A binder for this site on BsmA, a biofilm peroxide resistance protein from Enterobacterales, faces a mixed chemical problem. Nonpolar side chains on the target's strands lie among polar groups, lysines and arginines, and any polar group that is shut away from water needs a new partner.

Target sequence: MLRALPAVTFSLSVTACGMLSDAPLPPPTEQAQLIGYAQTTTLKKIGTVSVTVSGGPDDADRAIQRQADEKGARYYTIVMKSEKTTLPGTWFSRAVLYR

Starting antibody Fv: VH: EVQLVESGGGLVQPGRSLRLSCTASGFTFSSYDMDWVRQAPGKGLEWVAEILYGSLHGHTEYAESVKGRFTISRDDSKSIVYLQMNSLRTEDTALYYCTRENELILGNEDSYYMDVWGKGTTVTVSS VL: DIQMTQSPSSVSASVGDRVTITCRASQSVGTDLNWYQQKPGKAPKLLIYKASTLQSGVPSRFSGSGSGTDFTLTISSLQPEDFASYFCQQSDLWPDTFGGGTKVEME

Folding the sequences together gives this model.
């Protein structure tokens, strides 16, 4: 059913932190890590990134991951992801980056 | 024409509250981040707060000088951004501008700039 | 936070003069540097973004240059409407920060 399996790097681990505001941040890794909004309360924002990509939602996720890594973020949260109504197969995503 | 119009300023005593409003027109309000920037009399510009568009959680950020006292919010159906200012201090005395933040995305680079400013609304905190 | 230092704090100039204003960042901001004009009693107006790109409707006598930590706004031939304060702003690292401003006054 699901093609999202390769969402992978650390995202396979969407389950890594089960609890919302009480969940500890995952230990730092070489890559920026996707976290939940409630986990951001003690972090310092460093920026915001947006992507527009052809393909599926997973392509947008990969582009966000690359942008977060290139900006040197330790963590990020995705604040918007949607398919463009006028251009099927085109996805927009937006994330807030933290250090 | 693109416009931002602030209102709700006034003279208040320290410790009191005010709520500022900024009405936007002439653009798709729900597609832009919005900010408040203030300018104390005879001084430079100080960023105060931001609110992102499109977030289910209404993502907001604040300058350290106002964190815990000010709350930014938006109503996309009315094209209004608000600034709730609690526990006002004399150092909050300023002209408060509402700004539209624009984003330029060039591959791996984002640029942000405030391309539309309102005329401002004056807040004076004095006994 | 990134501190932005503008110099000079003021300059007296005449119509037709070439005016140069500098802005220095406490750390590299790449080209994420914007310039705003503020006339007395008015709101700021965006002049230049991304260090050197003129906003639509801004006269070509305005130009911006620089990258990293050192930036310059130049007015090639000052006009009567250019007597104003000018502010730089970095947008590379949150939070955005402004320079202290440079007031351009009639001599």
């Amino acid at each position: 059913m699901l093609r999202a399996l390769p969402a992978v790097t650390f995202s396979l681990s969407v389950t890594a932190c089960g609890m919302l505001s009480d969940a500890p941040l995952p230990p730092p890794t070489e890559q920026a890590q996707l976290i939940g909004y409630a986990q951001t309360t003690t972090l310092k924002k460093i920026g915001t990134v947006s992507v527009t990509v052809s393909g599926g939602p997973d392509d947008a996720d990969r582009a966000i991951q690359r942008q977060a890594d290139e900006k040197g973020a330790r963590y990020y949260t995705i604040v918007m992801k949607s398919e463009k109504t006028t251009l099927p197969g085109t996805w927009f995503s937006r994330a807030v980056l933290y250090r | 024409e693109v416009q931002l119009v602030e209102s709700g300023g006034g003279l208040v005593q320290p410790g009191r509250s005010l709520r500022l409003s900024c009405t936007a027109s002439g653009f798709t309000f729900s597609s832009y981040d919005m900010d408040w920037v203030r300018q104390a009399p005879g001084k430079g510009l100080e960023w105060v707060a931001e609110i992102l568009y499109g977030s289910l959680h209404g993502h907001t950020e604040y300058a350290e000088s106002v964190k815990g006292r000010f709350t930014i919010s938006r109503d996309d159906s009315k094209s209004i951004v608000y600034l709730q200012m609690n526990s006002l201090r004399t150092e909050d005395t300023a002209l408060y501008y509402c700004t539209r933040e624009n984003e330029l995305i060039l591959g791996n680079e984002d640029s942000y700039y405030m391309d539309v400013w309102g005329k401002g609304t004056t807040v004076t905190v004095s006994s | 936070d990134i501190q932005m230092t503008q110099s000079p704090s003021s300059v007296s100039a005449s119509v037709g003069d070439r005016v140069t204003i500098t802005c220095r960042a406490s750390q590299s901001v790449g080209t994420d540097l914007n310039w705003y004009q503020q006339k007395p009693g008015k709101a700021p107006k965006l002049l230049i973004y991304k260090a050197s790109t003129l906003q639509s409707g801004v006269p070509s006598r305005f130009s911006g240059s620089g990258s990293g930590t050192d930036f310059t706004l130049t007015i090639s031939s000052l006009q009567p409407e250019d007597f104003a304060s000018y502010f730089c702003q970095q947008s590379d690292l949150w939070p955005d920060t402004f320079g202290g401003g440079t007031k351009v006054e009639m001599e």

Nothing here is measured: every structure and every effect on binding is a computed prediction. Binder residues carry HC (heavy chain) or LC (light chain), and all other residues are the target's. Numbering runs sequentially along each chain.

At the start, HC Asp33 and HC Glu50 form salt bridges with Arg94 and Lys45, respectively. Aromatic side chains in the CDR-H2 loop cover Tyr37 and Met80, CDR-H3 reaches Thr48, Ser50 and Glu70, and CDR-L3 rests against Lys45 and Ile46.

Step 1. What is the verdict on HC p.Asn108Asp?

Result: Neutral, by prediction. The asparagine hydrogen-bonds to Glu70, whereas the aspartate pairs with Arg66 and bonds to Gln67 through its backbone. Trading one polar arrangement for another seems to gain little, and the starting design stays.

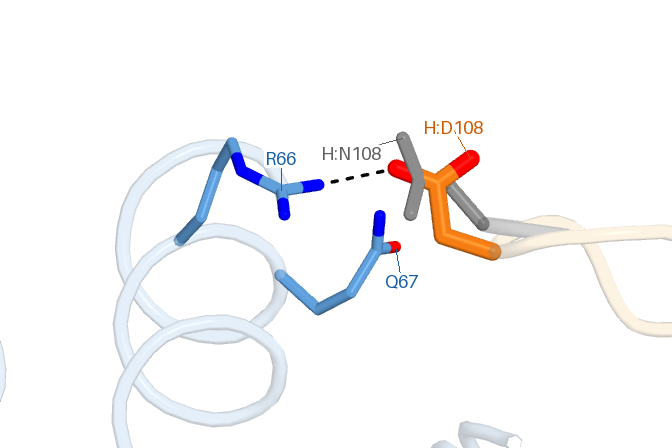
HC p.Asn108Asp near Arg66 and Gln67, with the old binder laid onto the new pose, the old side chain gray, the new one orange and target residues blue. Only one of the repeated predictions is pictured each time, with dashes for its possible hydrogen bonds; the discussion ignores those that don't recur across predictions.

Step 2. What does HC p.Ser55Lys + HC p.Gly107Ala + LC p.Leu93Tyr do to the interaction with the target?

Result: It greatly loosens the predicted interaction. Beforehand, HC Ser55 grazes Val79, HC Gly107 has no lasting contact and LC Leu93 lies against Ile46. All three replacements are larger, so crowding is plausible, but the variant cannot be placed reliably and no single mutation can be blamed.

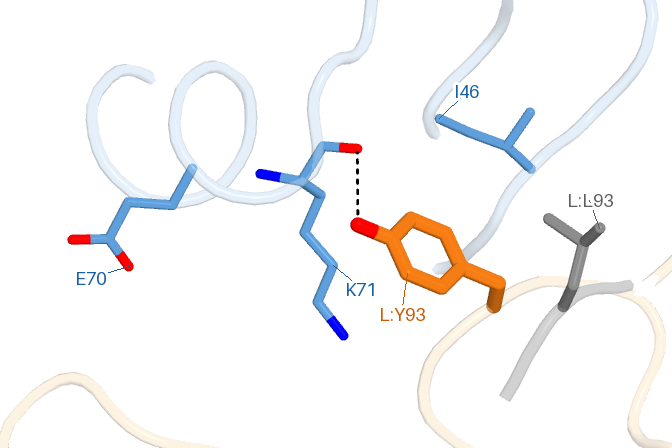
LC p.Leu93Tyr with target Ile46, Glu70 and Lys71.

Step 3. Would HC p.Glu103Gln bind any differently from the best design so far?

Result: No, essentially no differently in the model. Glutamine loses the glutamate's hydrogen bond to Ser50 and only brushes Thr48 and Ser50. That bond apparently contributes little, perhaps because water can replace it.

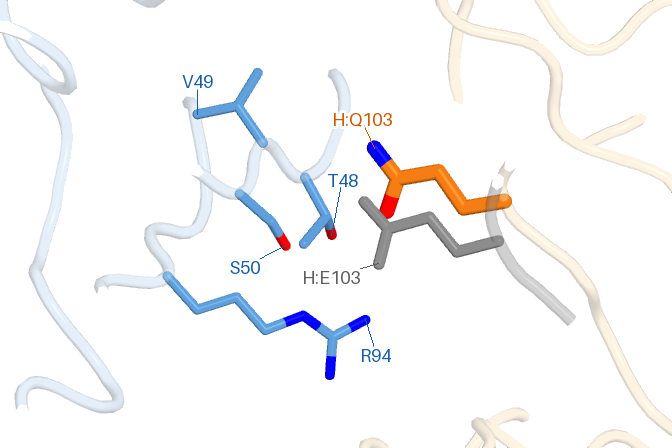
HC p.Glu103Gln with target Thr48, Val49, Ser50 and Arg94.

Step 4. Verdict on HC p.Gly58Val?

Result: Beneficial to predicted binding, and it is carried forward. The glycine has no steady contact, and valine merely skims Tyr37. The gains lie next door: HC Ser55 forms a backbone hydrogen bond with Val79, and HC Leu56 settles against Ile78 and Val79. Valine restricts the backbone more than glycine does, so it may hold the loop in a suitable shape. The improvement comes despite losing the LC Asp1 salt bridge to Lys44 and the LC Trp94 backbone bond to Ile46.

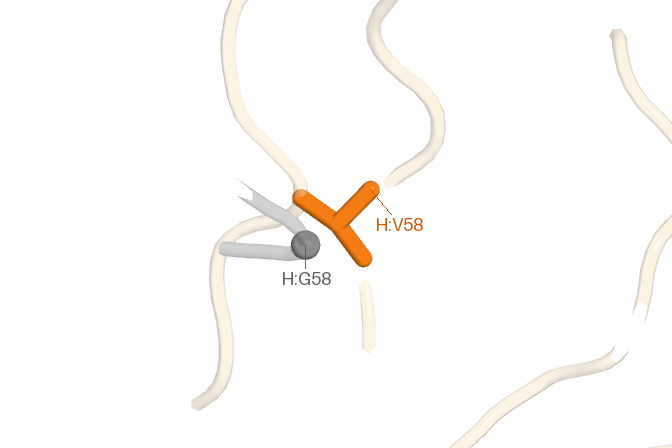
HC p.Gly58Val, with no target residue close enough to draw.

Step 5. What happens to the interaction with HC p.Tyr53Gln + HC p.His57Ile + LC p.Leu93Asp?

Result: It is predicted to loosen sharply. HC Tyr53 loses the ring that covers Met80, Phe92 and Arg94, HC His57 loses the ring beside Tyr37 and Val79, and a charge replaces LC Leu93 next to Ile46. Lost packing is a reasonable inference, though no trustworthy pose shows the new contacts.

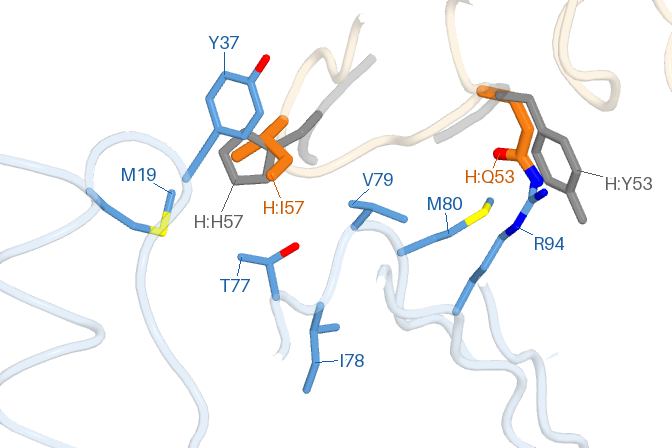
HC p.Tyr53Gln + HC p.His57Ile with target residues including Tyr37, Val79, Met80 and Arg94.

Step 6. Would HC p.Glu103Arg change how strongly the antibody binds?

Result: No, computed binding is about the same. In the best design so far, this glutamate only grazes Ser50 and Arg94. Arginine brings a like charge close to Arg94 without an evident penalty, suggesting that the position is loosely constrained.

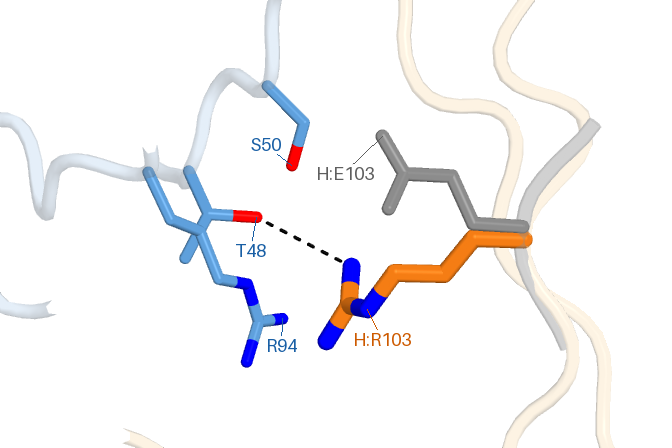
HC p.Glu103Arg with target Thr48, Ser50 and Arg94.

Step 7. What is the verdict on HC p.His57Arg + LC p.Asp92Gly?

Result: Detrimental, the model predicts. HC Arg57 still lies against Tyr37 but gives up the histidine's packing and backbone bond with Val79. A new salt bridge from HC Glu103 to Arg94 does not compensate. Neither residue at LC position 92 steadily touches the target here, so the HC mutation is the likelier cause, although it is not isolated.

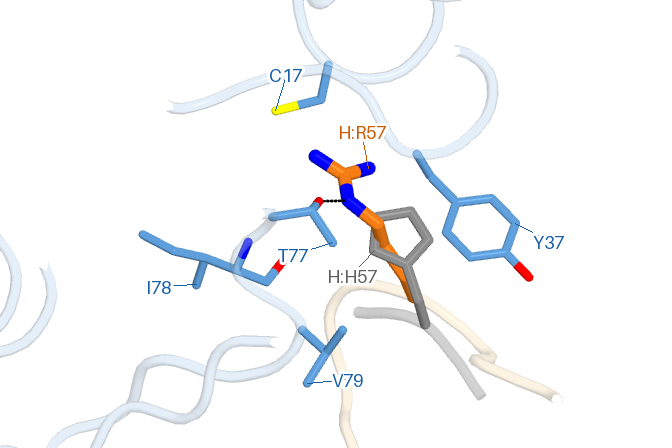
HC p.His57Arg with target residues including Tyr37, Ile78 and Val79.

Step 8. What does LC p.Ser91Thr do to the interaction?

Result: Nothing notable; the predicted interaction holds. Neither serine nor threonine makes a lasting target contact. The LC Asp1 and LC Trp94 bonds lost in step 4 return without a clear benefit, and the mutation is not kept.

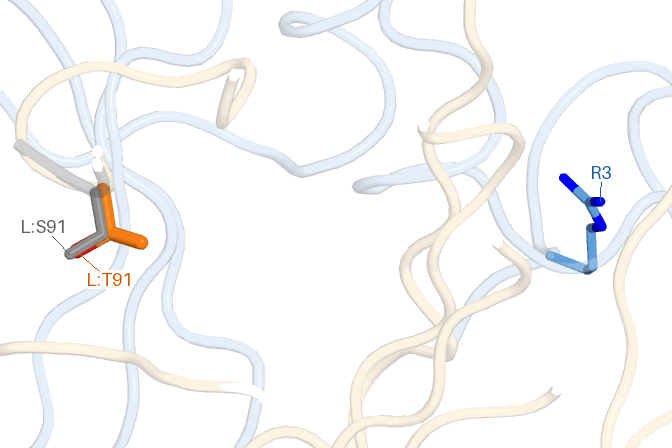
LC p.Ser91Thr with target Arg3.

Step 9. Would HC p.Asp110Thr + HC p.Tyr112Trp bind any differently from the best design so far?

Result: Yes, far more strongly by prediction, and both mutations are carried forward. Where the aspartate has no steady partner, HC Thr110 nestles against Val49 and hydrogen-bonds to Gln67 and the Ser50 backbone. Its methyl and hydroxyl groups seem well matched to this mixed patch. HC Trp112 keeps the tyrosine's bond to the Thr48 backbone and adds packing there. Elsewhere, LC Asp92 engages Lys71 and LC Trp94 regains its bond to Ile46. This step alone cannot divide the credit.

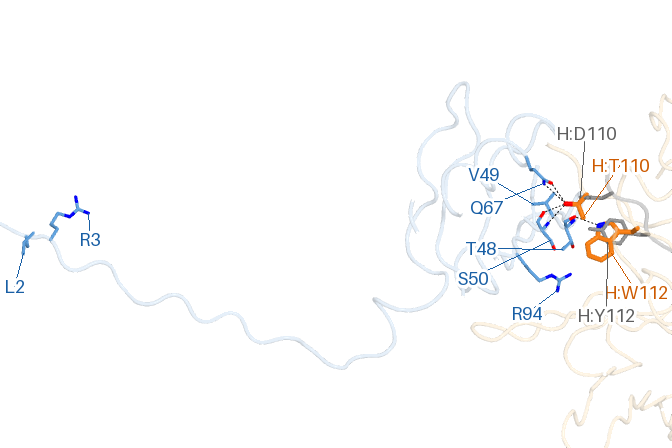
HC p.Asp110Thr + HC p.Tyr112Trp with target residues including Thr48, Val49, Ser50 and Gln67.

Step 10. Verdict on HC p.Leu52Tyr + LC p.Trp94Arg?

Result: Strongly detrimental in the model. The pose shifts, and LC Arg94 sits at Thr48, away from the tryptophan's place on Lys45 and Ile46. HC Tyr52 reaches target Arg94 as well as Thr48, while HC Glu61 replaces HC Glu50 as the partner of Lys45 and HC Tyr53 loses its backbone bond. Added bulk, a positive charge near Lys45, or both may displace the binder.

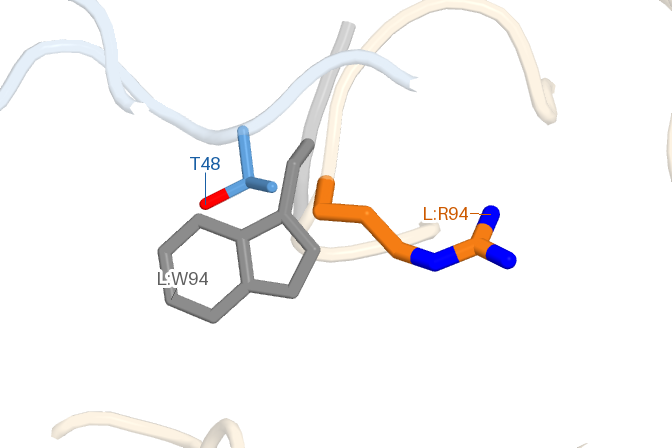
LC p.Trp94Arg with target Thr48, the old binder laid onto the new pose.

Step 11. How does HC p.Glu103Gln + HC p.Asn108Asp + HC p.Thr110Asp affect the interaction?

Result: It loosens the modelled interaction greatly. HC Asp110 pairs with Lys71, abandoning Val49, Ser50 and Gln67, and LC Asp92 loses its own hold on that lysine. HC Gln103 drops the Ser50 bond, and HC Asp108 finds no steady partner. Since those two mutations are each neutral in the starting design, suspicion falls on the loss of threonine.

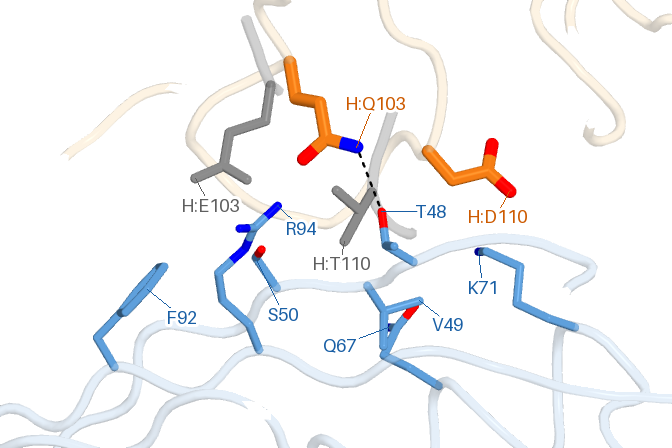
HC p.Thr110Asp + HC p.Glu103Gln with target residues including Val49, Ser50, Gln67 and Lys71.

Step 12. Would HC p.Asn108Asp alone make the best design so far bind differently?

Result: No, predicted binding is essentially unchanged. Glancing contacts with Arg66, Gln67 and Glu70 give way to packing and a salt bridge with Arg66. The cost of pulling water off both charges may cancel their attraction, and asparagine stays.

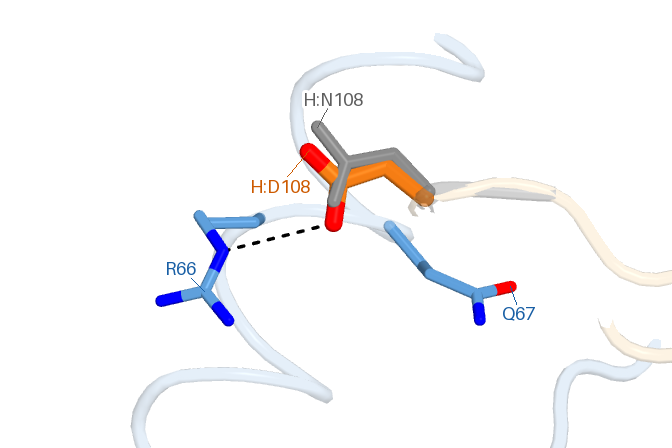
HC p.Asn108Asp with target Arg66 and Gln67.

Step 13. What is the verdict on HC p.His57Asn + HC p.Thr110Val?

Result: Highly detrimental to computed binding. Valine has threonine's shape but no hydroxyl, and it only brushes Ser50 and Lys71. HC Asn57 keeps Tyr37 but lets go of Val79, and the neighbouring HC Ser55 loses its backbone bond too. Both loops shed hydrogen bonds, so either mutation could be responsible.

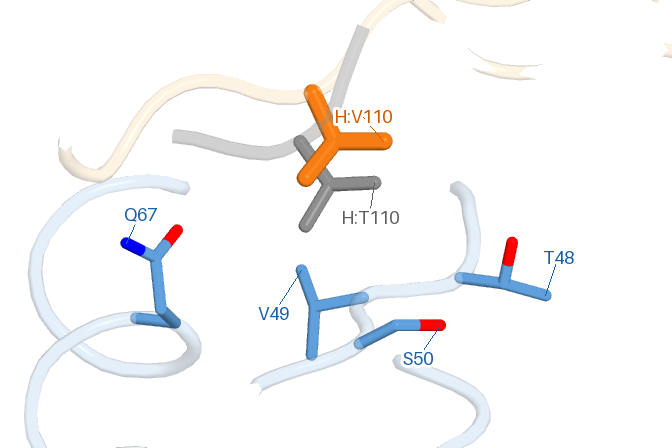
HC p.Thr110Val with target Thr48, Val49, Ser50 and Gln67.

Step 14. What does HC p.Leu52Phe + HC p.Trp112Tyr + LC p.Trp94Glu do to the interaction?

Result: It is expected to become much looser. HC Phe52 extends from Thr48 to Val79 and Arg94, while HC Tyr112 scarcely reaches Thr48. LC Glu94 forms a salt bridge with Lys45 but forfeits Ile46. The HC Glu50 salt bridge and HC Tyr53 backbone bond vanish as in step 10, which suggests a shared cause: a ring at HC position 52, the missing LC tryptophan, or both.

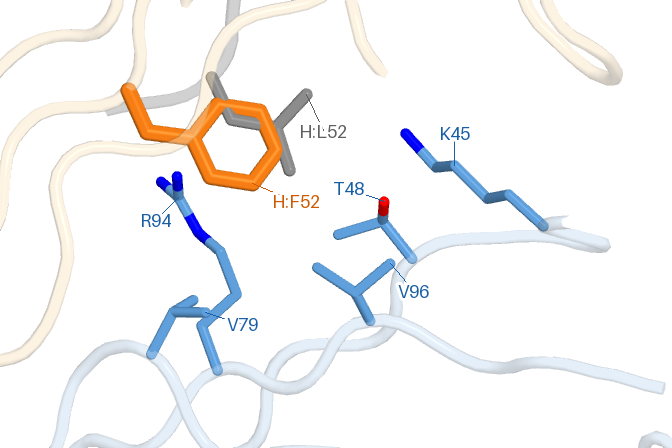
HC p.Leu52Phe with target Lys45, Thr48, Val79, Arg94 and Val96.

Step 15. Would HC p.Leu52Val + HC p.Leu56Ile + HC p.Trp112Tyr bind any differently from the best design so far?

Result: Yes, more strongly by prediction, and all three are kept. HC Val52 eases away from Thr48. HC Ile56 retains Val79 and Met80 but leaves Ile78. HC Tyr112 still lies against Thr48 and hydrogen-bonds to Arg94 instead of the Thr48 backbone. The smaller valine may make room for this arrangement, but the contacts do not clearly explain the gain.

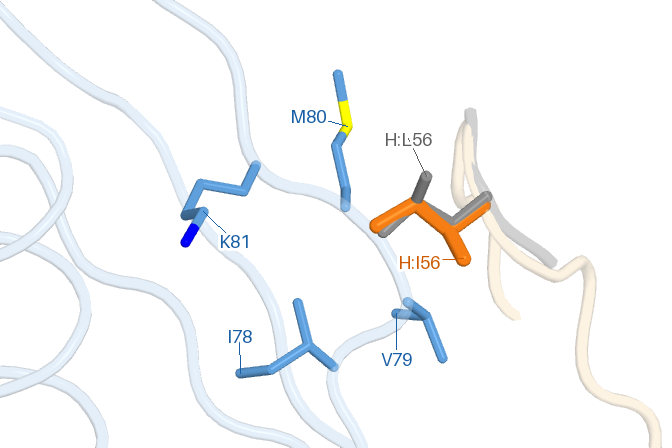
HC p.Leu56Ile with target Ile78, Val79, Met80 and Lys81.

The best design overall is that of step 15, predicted to bind far better than the start, with a confidently modelled interface. Its net change is HC p.Leu52Val + HC p.Leu56Ile + HC p.Gly58Val + HC p.Asp110Thr.

Final sequence: VH: EVQLVESGGGLVQPGRSLRLSCTASGFTFSSYDMDWVRQAPGKGLEWVAEIVYGSIHVHTEYAESVKGRFTISRDDSKSIVYLQMNSLRTEDTALYYCTRENELILGNETSYYMDVWGKGTTVTVSS VL: DIQMTQSPSSVSASVGDRVTITCRASQSVGTDLNWYQQKPGKAPKLLIYKASTLQSGVPSRFSGSGSGTDFTLTISSLQPEDFASYFCQQSDLWPDTFGGGTKVEME

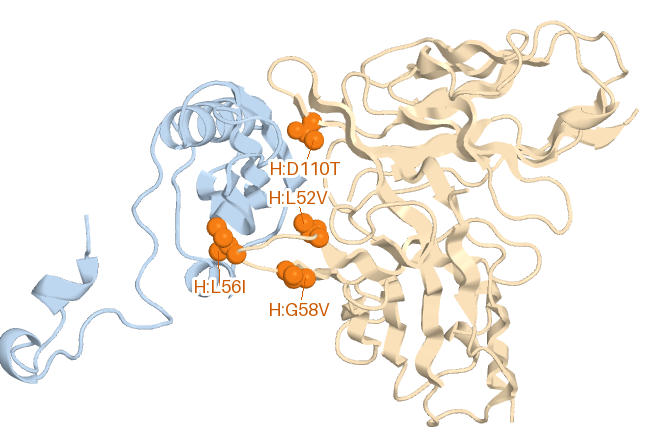
The whole final complex, with the target pale blue, the binder pale orange and the side chains that differ from the start as orange spheres.

What, then, does this target want? The predictions favor a small hydroxyl-bearing side chain, threonine, at HC position 110, facing Val49, Ser50 and Gln67. They also favor backbone pairing between HC residues 55 to 57 and Val79, with a branched nonpolar residue at HC position 56 and valine at HC position 58. The best designs keep HC Tyr53 on Met80 and Arg94, HC His57 and HC His59 on Tyr37, an aromatic ring at HC position 112 on Thr48, and LC Leu93 and LC Trp94 on Ile46. Around these, HC Asp33, HC Glu50 and LC Asp92 pair with Arg94, Lys45 and Lys71, respectively.

The predictions argue against aspartate or valine at HC position 110, aromatic bulk at HC position 52, and the tested replacements of HC Tyr53, HC His57, LC Leu93 and LC Trp94, though that evidence comes from combined mutations. Charge changes at HC positions 103 and 108 make little predicted difference, and an extra salt bridge appears a poor trade for close packing and backbone hydrogen bonds.